Client: The target is the bacterioopsin transcriptional activator from Halobacteria: MKQARLRVTPPAGETIPVHRAIQSAEGAGDAVLLSGGADLADPTELFSIAGAADAVRGALEAEAGVRSVDVLSTAEGETYVYIRERGDERAIADVLTAGTLVVTLPIRFRADGPVDLTVLGSGTDLREALSVVREVADVTVLSVREGWSAAPDSLTERQREVLAAAYEAGYYDYPRRATQDEVASTLGISGSTVAEHLRHAEAALVAAALGKNEDA

The starting minibinder is: MSSYERGDAKIEEVVDDVVEDMPDDERKAAREALDEILETLKGYSWITWLGLYANLYVFLARLRRAVRRRR

Structure prediction before any mutation:
Amino acid sequence: MKQARLRVTPPAGETIPVHRAIQSAEGAGDAVLLSGGADLADPTELFSIAGAADAVRGALEAEAGVRSVDVLSTAEGETYVYIRERGDERAIADVLTAGTLVVTLPIRFRADGPVDLTVLGSGTDLREALSVVREVADVTVLSVREGWSAAPDSLTERQREVLAAAYEAGYYDYPRRATQDEVASTLGISGSTVAEHLRHAEAALVAAALGKNEDA
Amino acid sequence: MSSYERGDAKIEEVVDDVVEDMPDDERKAAREALDEILETLKGYSWITWLGLYANLYVFLARLRRAVRRRR
Repeated sequence: MKQARLRVTPPAGETIPVHRAIQSAEGAGDAVLLSGGADLADPTELFSIAGAADAVRGALEAEAGVRSVDVLSTAEGETYVYIRERGDERAIADVLTAGTLVVTLPIRFRADGPVDLTVLGSGTDLREALSVVREVADVTVLSVREGWSAAPDSLTERQREVLAAAYEAGYYDYPRRATQDEVASTLGISGSTVAEHLRHAEAALVAAALGKNEDA
Repeated sequence: MSSYERGDAKIEEVVDDVVEDMPDDERKAAREALDEILETLKGYSWITWLGLYANLYVFLARLRRAVRRRR
């Protein structure tokens, strides 16, 4: 059994309402589908969407295919929303997991257009699926590994941003090329805020690497 | 050519191989059922369609291998 992380690009206008909303609005970023609804007519979905609550709500409420939006919480630059969509957008997770290939949550709908997802299957089934999907869609293979990891994207958007800035600055080099304060300057935030985000990101990555995801 | 049209063509190729040895009336019925399935799939969002399409193709590819092994 193999796990493949894929990036697919929908044709213009051929995506779900939430994905259209975040591409059309300023102040909302990537949307991560965490749980799909069971109601086939009017699916109910849990998303984490990058951005402030008012910007995220405004983007979603402007989109015709979104029936209602309930903001649950906002933390670390992410807004968690409970969304009802029109019924032609059935529960994506349930549909994508029906059959010989298993698509797992989370699914990341990128504000720049592509969709990131994870597929589990035999090597033969994955090769056949990739060959046929590439004839109808643009597909990038992000990674392939043996077995299964239940390690979803465990980083918040803010944690990822801070981690990327630290990496590019050389904070993780030996010898180190940047301090936490220098990373903080680049980001326009305090050194203590950088330290907190890096500690949480590092803890999440270490837990994933060691297979210690019981608290997730 | 749309993703849907390219996908339909690919499924039709596999189905042709699977039904090659069927009587003409059974082959026609299989093609009519396929057309209805393909139209139903287009009622979903593109990403949902893509998942259903990939699973349908993999299933048919397994069936084609089974048919070829009996020949």

Consultant: Every structure and binding effect here is computed rather than measured.

Client: What does the binder change Tyr53Phe do? The tyrosine rests against the target's Val132 and Val136.

Consultant: The mutant is expected to be a much stronger binder and becomes the working design. Phenylalanine touches the same valines, so the gain probably comes from removing a polar hydroxyl from a greasy patch.

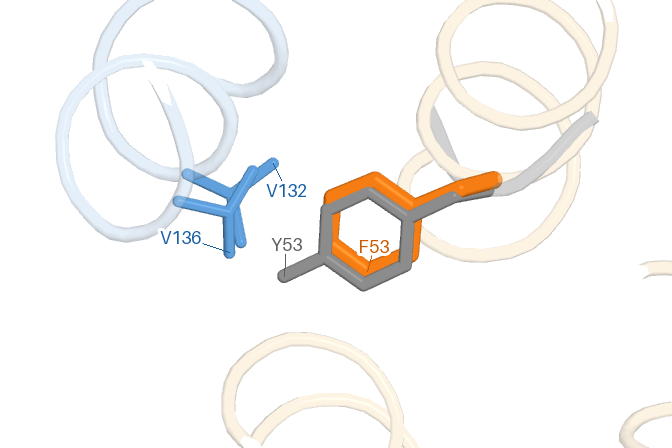
Tyr53Phe beside Val132 and Val136, with the old side chain gray, the new one orange and target residues blue. Each close-up shows one of several predicted models, with close polar atoms joined by dashes; the description keeps to bonds found in a majority of the models.

Client: And Met22Arg, Gly51Ile and Asn55Lys together? Only Asn55 has steady contact, touching the target's Leu101 and hydrogen-bonding to its backbone.

Consultant: They are expected to help, and all are kept. Ile51 reaches the target's Val103, Lys55 lies against Thr97 and Leu101, and Arg22 makes no steady contact. Added nonpolar contact may explain the gain, though no single change can be credited.

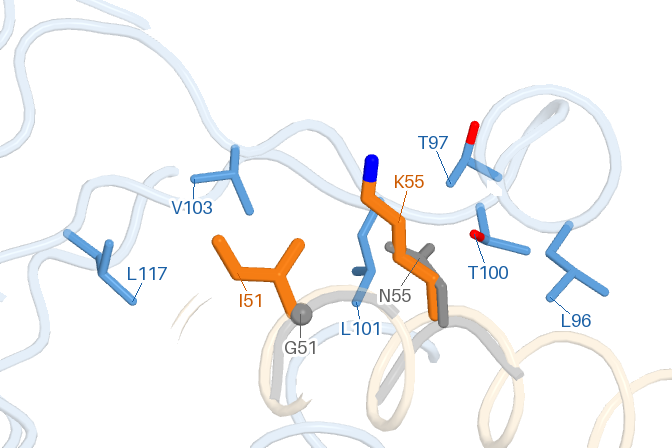
Asn55Lys and Gly51Ile with target residues including Thr97, Leu101 and Val103.

Client: What about Thr40Val, Leu50Glu and Phe59Leu? On the target, Thr40 grazes Arg90 and Ile92, Leu50 meets Val8 and Val133, and Phe59 touches Thr100.

Consultant: This mutant is expected to be a far weaker binder, and no reliable complex emerges. Burying glutamate's charge between two valines is the likeliest cause.

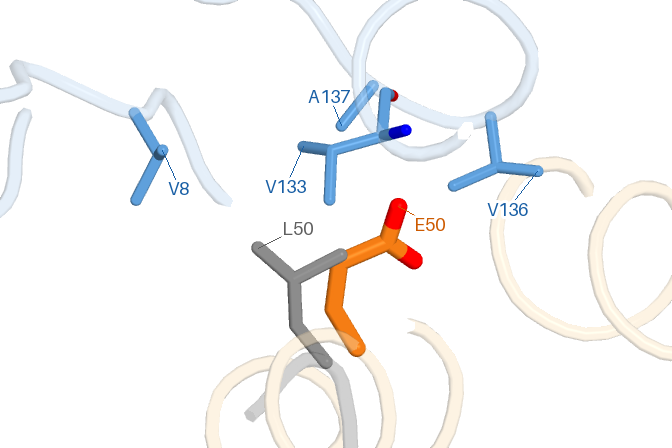
Leu50Glu, overlaid on the earlier pose, near the target's Val8 and Val133.

Client: Suppose we make Phe53Met, where the ring sits on the target's Val132 and Val136?

Consultant: A stronger binder is expected, and this becomes the working design. Methionine keeps both contacts, and its flexibility may let the helix settle more closely. Binder Tyr44 and Lys55 gain hydrogen bonds to the target backbone at Ala91 and Leu101 respectively, and Tyr57 meets Glu128.

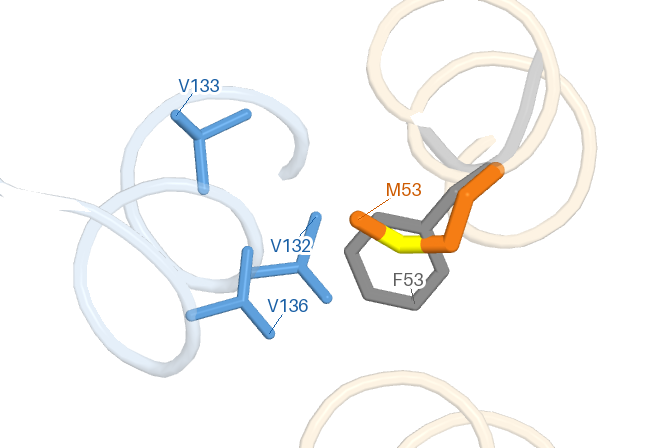
Phe53Met beside the target's Val132, Val133 and Val136.

Client: How do Ser3Pro, Met53Phe and Ala61Lys fare? Ser3 hydrogen-bonds to the target's Val136 backbone, Met53 touches Val132 and Val136, and Ala61 touches Glu128.

Consultant: They are expected to hurt. Pro3 contacts the target's Pro11 and Val136 but cannot donate a hydrogen bond, while Phe53 and Lys61 keep the same partners. The two bonds that arrived with methionine disappear, so restoring the ring may be partly responsible.

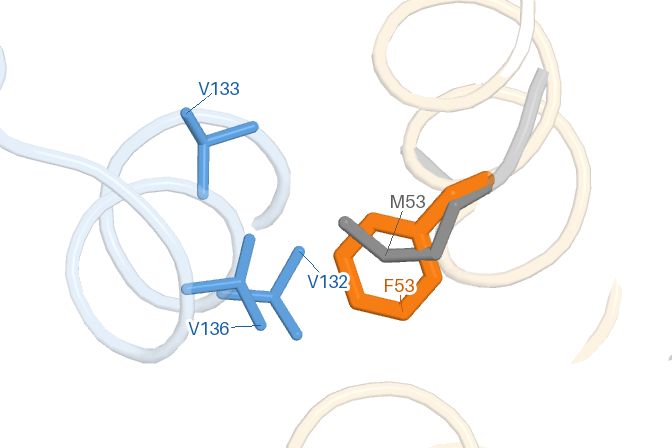
Met53Phe with the target's Val132, Val133 and Val136.

Client: What of Ile47Asn, Leu52Tyr and Lys55Arg? Ile47 sits against the target's Phe109, Val115 and Leu117, and Leu52 against Ile92 and Leu96. Lys55 touches Leu96 and Leu101, bonding to the latter's backbone.

Consultant: Expect a much weaker binder, with no convincing placement on the target. Asparagine probably suits that hydrophobic pocket poorly, and tyrosine may crowd its site.

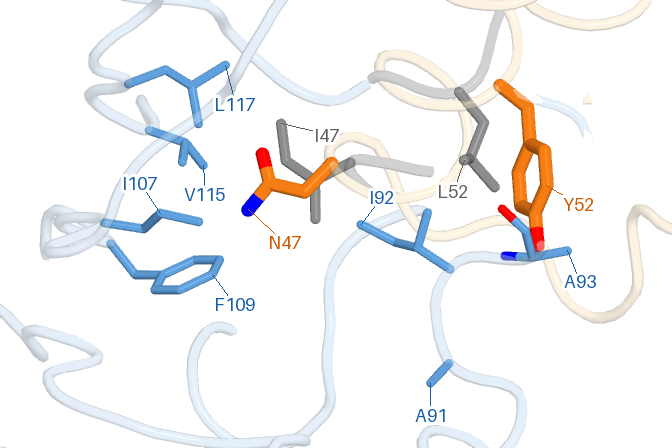
Ile47Asn and Leu52Tyr, overlaid on the earlier pose, near the target's Ile92, Phe109, Val115 and Leu117.

Client: And Arg64Gln? That arginine has no steady contact with the target.

Consultant: It is expected to hurt. Glutamine makes no steady contact either. Binder Lys55 loses its hydrogen bond to the target's Leu101, but the contacts don't explain why.

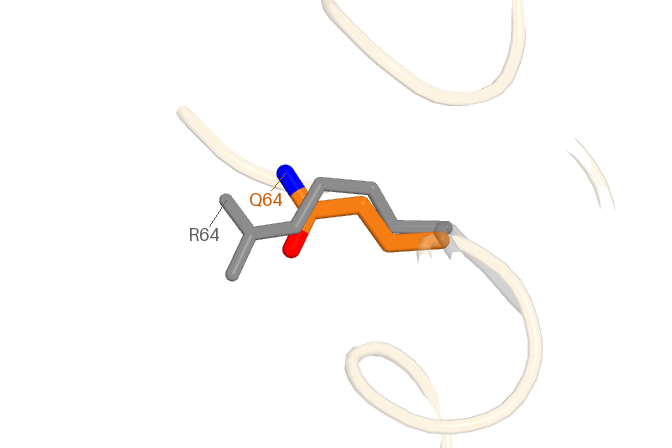
Arg64Gln, with no target residue close enough to draw.

Client: What happens with Leu56Lys? The leucine only brushes the target's Leu96.

Consultant: The change is expected to hurt badly, and the model finds no dependable binding position. A charge may be unwelcome beside this nonpolar surface, or leucine may support the binder's own fold.

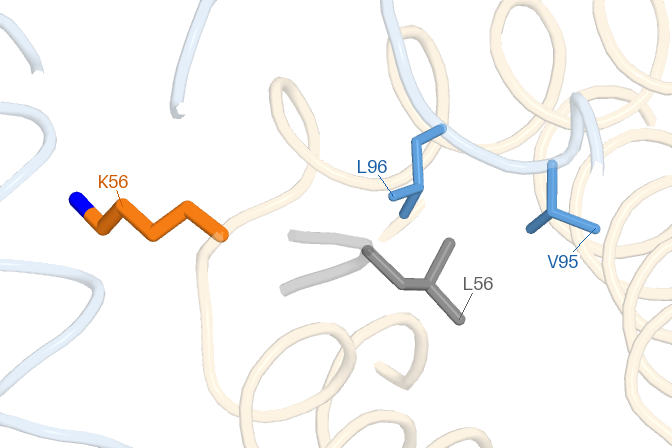
Leu56Lys, overlaid on the earlier pose, near the target's Val95 and Leu96.

Client: How about Trp46Tyr, Lys55Arg and Phe59Tyr? Trp46 covers the target's Val8, Thr9, Pro10, Pro11, Glu14 and Ala137. Lys55 lies on Leu96 and Leu101, and Phe59 grazes Thr97.

Consultant: This mutant is expected to be a weaker binder. Tyr46 keeps only Pro10, Pro11 and Glu14, while Tyr59 grazes Thr100. Arg55 retains the Leu101 backbone bond and forms a salt bridge with the target's Asp39. The smaller ring at 46 plausibly costs more than that bridge returns.

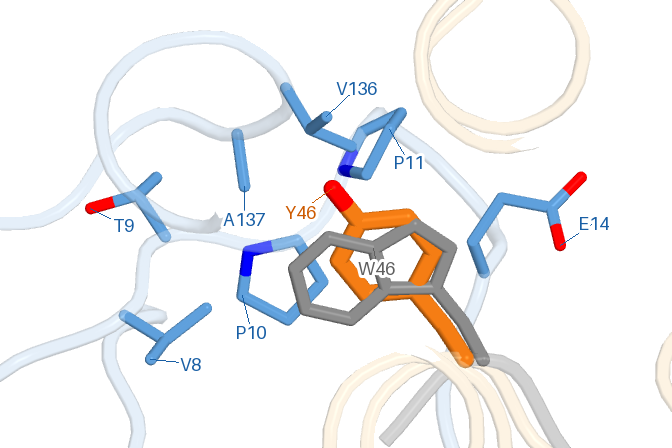
Trp46Tyr with the target's Val8 through Pro11, Glu14, Val136 and Ala137.

Client: And Arg6Trp, Tyr44Leu and Arg65Leu? Arg6 touches the target's Val136. Tyr44 leans on Arg90 and hydrogen-bonds to the backbone of Arg90 and Ala91, and Arg65 forms a salt bridge with Glu128.

Consultant: A far weaker binder is expected. Trp6 still touches Val136, but Leu44 meets only Glu89, and Leu65 has no steady partner. Leucine side chains can form neither hydrogen bonds nor salt bridges, which probably accounts for much of the loss.

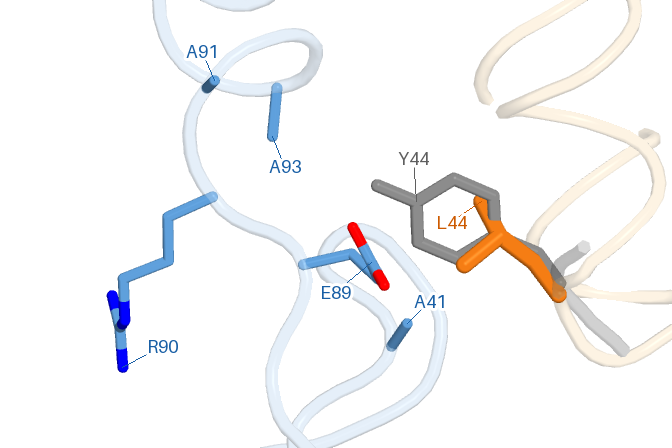
Tyr44Leu near the target's Glu89, Arg90 and Ala91.

Client: What about Leu52Ile, Ala54Phe and Arg62Ile? Leu52 contacts the target's Ile92 and Leu96, and Ala54 skims Leu101, Val132 and Val133. Arg62 touches Thr100 and pairs with Asp125.

Consultant: Together they are expected to hurt greatly. Ile52 only grazes its partners, and Ile62 cannot make the salt bridge. Phe54 presses on Leu101 and Val133, but binder residues 49, 50 and 53 each lose a valine contact, suggesting that the ring wedges the helix away.

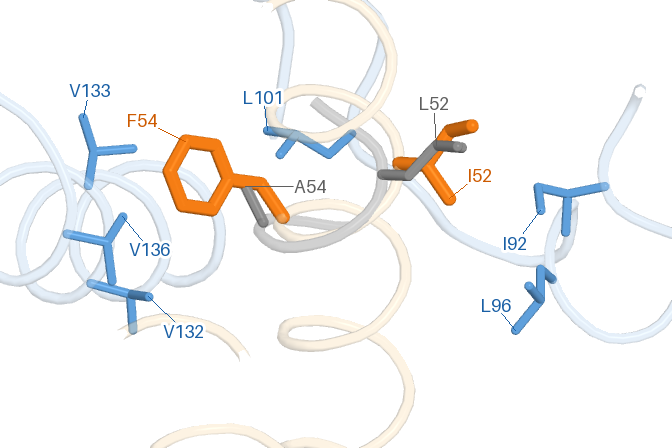
Ala54Phe and Leu52Ile among the target's Ile92, Leu96, Leu101 and Val133.

Client: What does Leu50Ala do alone? The leucine nestles against the target's Val8 and Val133.

Consultant: It is expected to give a weaker binder. Alanine makes no steady contact and probably leaves a hollow. Binder Ser3, Tyr4 and Arg6 also lose interactions with the target.

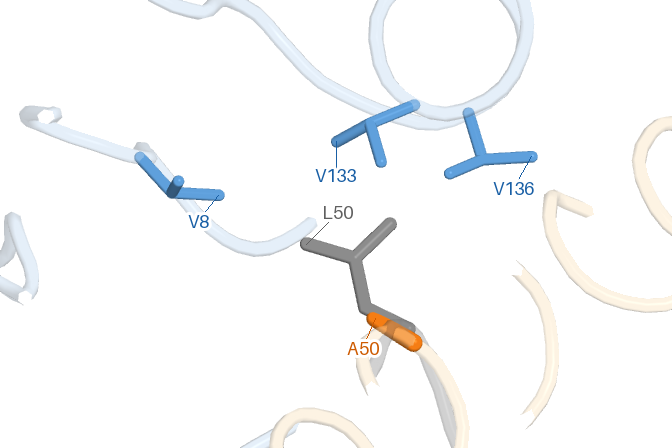
Leu50Ala beside the target's Val8, Val133 and Val136.

Client: And Ile51Tyr, where isoleucine touches the target's Val103?

Consultant: That is expected to hurt considerably, even though tyrosine keeps Val103, touches Leu101 and hydrogen-bonds to its backbone. Binder Tyr44 loses its bond to Ala91. The contacts don't fully explain so large a drop, but the ring may be too bulky.

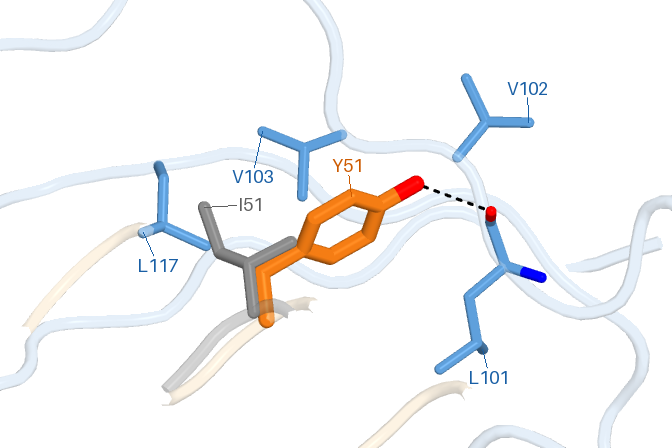
Ile51Tyr near the target's Leu101 and Val103.

Client: How do Leu52Ala, Val58Met and Ala61Phe do? Leu52 rests on the target's Ile92 and Leu96, Val58 on Leu101, Asp125, Glu128 and Ala129, and Ala61 on Glu128.

Consultant: The mutant is expected to be a much weaker binder. Met58 keeps the same partners, but Ala52 only brushes Val95, Phe61 only brushes Glu128, and binder Tyr44 loses both backbone bonds. Lost packing at 52 may loosen that end of the interface, though the changes can't be separated.

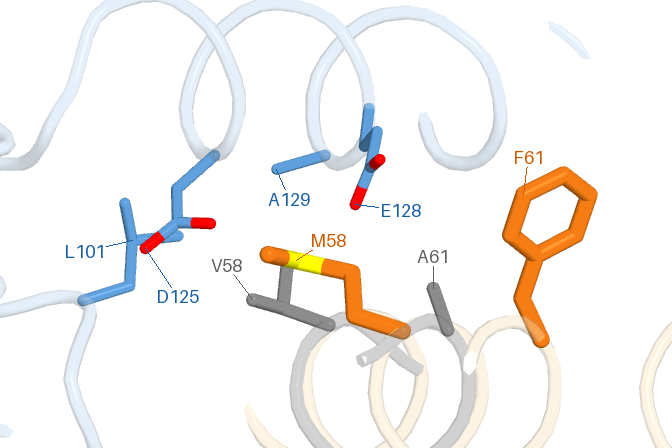
Val58Met and Ala61Phe with the target's Leu101, Asp125, Glu128 and Ala129.

Client: What about Leu56Asp, at the leucine that lightly touches the target's Leu96?

Consultant: It is expected to hurt severely, with no trustworthy complex predicted. Both charges fare poorly here, so the position probably needs a nonpolar side chain, whether for the interface or the fold.

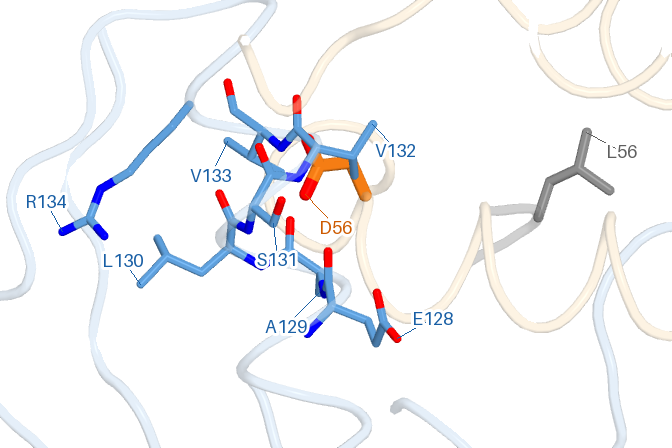
Leu56Asp, overlaid on the earlier pose, with the target's Glu128 through Arg134.

Client: And Arg6Lys, Tyr44Ser and Ile51Gly? Arg6 touches the target's Val136, Tyr44 bonds to the backbone of Arg90 and Ala91, and Ile51 touches Val103.

Consultant: Expect a far weaker binder. Lys6 keeps its contact, but Ser44 scarcely reaches Arg90 and Gly51 has no steady partner. Shrinking both side chains likely removes useful anchors, and glycine may also destabilize the helix.

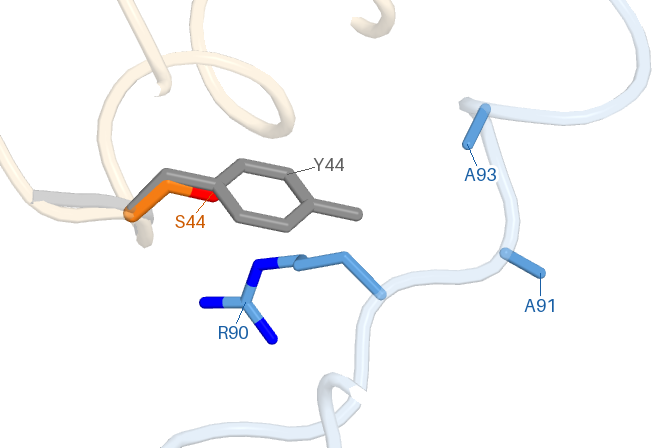
Tyr44Ser near the target's Arg90, Ala91 and Ala93.

Client: Which design comes out best?

Consultant: The working design with Met22Arg, Gly51Ile, Tyr53Met and Asn55Lys. It has a confidently modelled interface and is expected to be a much stronger binder than the start. Its sequence is: MSSYERGDAKIEEVVDDVVEDRPDDERKAAREALDEILETLKGYSWITWLILMAKLYVFLARLRRAVRRRR

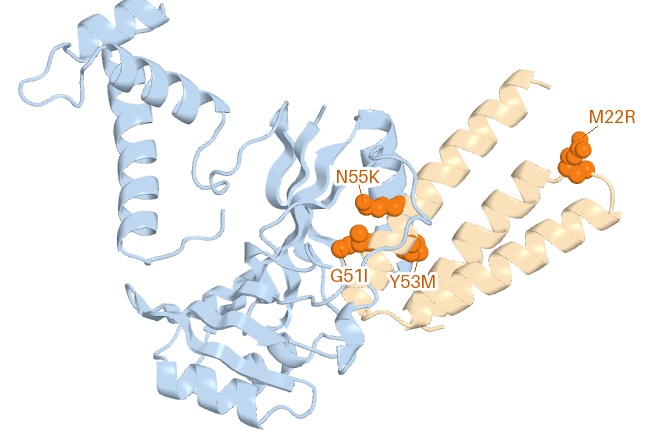
The final complex, with the target pale blue, the binder pale orange and side chains that differ from the start as orange spheres.

Client: So what does this target want from a binder?

Consultant: The predictions favor a closely fitting hydrophobic face on the binder's third helix. Single changes support methionine at 53 against the target's Val132 and Val136, leucine at 50 against Val8 and Val133, isoleucine rather than tyrosine at 51 against Val103, and leucine at 56.

Grouped changes suggest, less firmly, tryptophan's broad ring at 46, aliphatic side chains at 47 and 52, and a small one at 54. Around that core, the predictions favor binder Tyr44 and Lys55 bonding to the target backbone, and Arg62 and Arg65 pairing with the target's Asp125 and Glu128. They disfavor charged or polar groups in the core, bulky rings in tight sites, and trimming the anchoring side chains.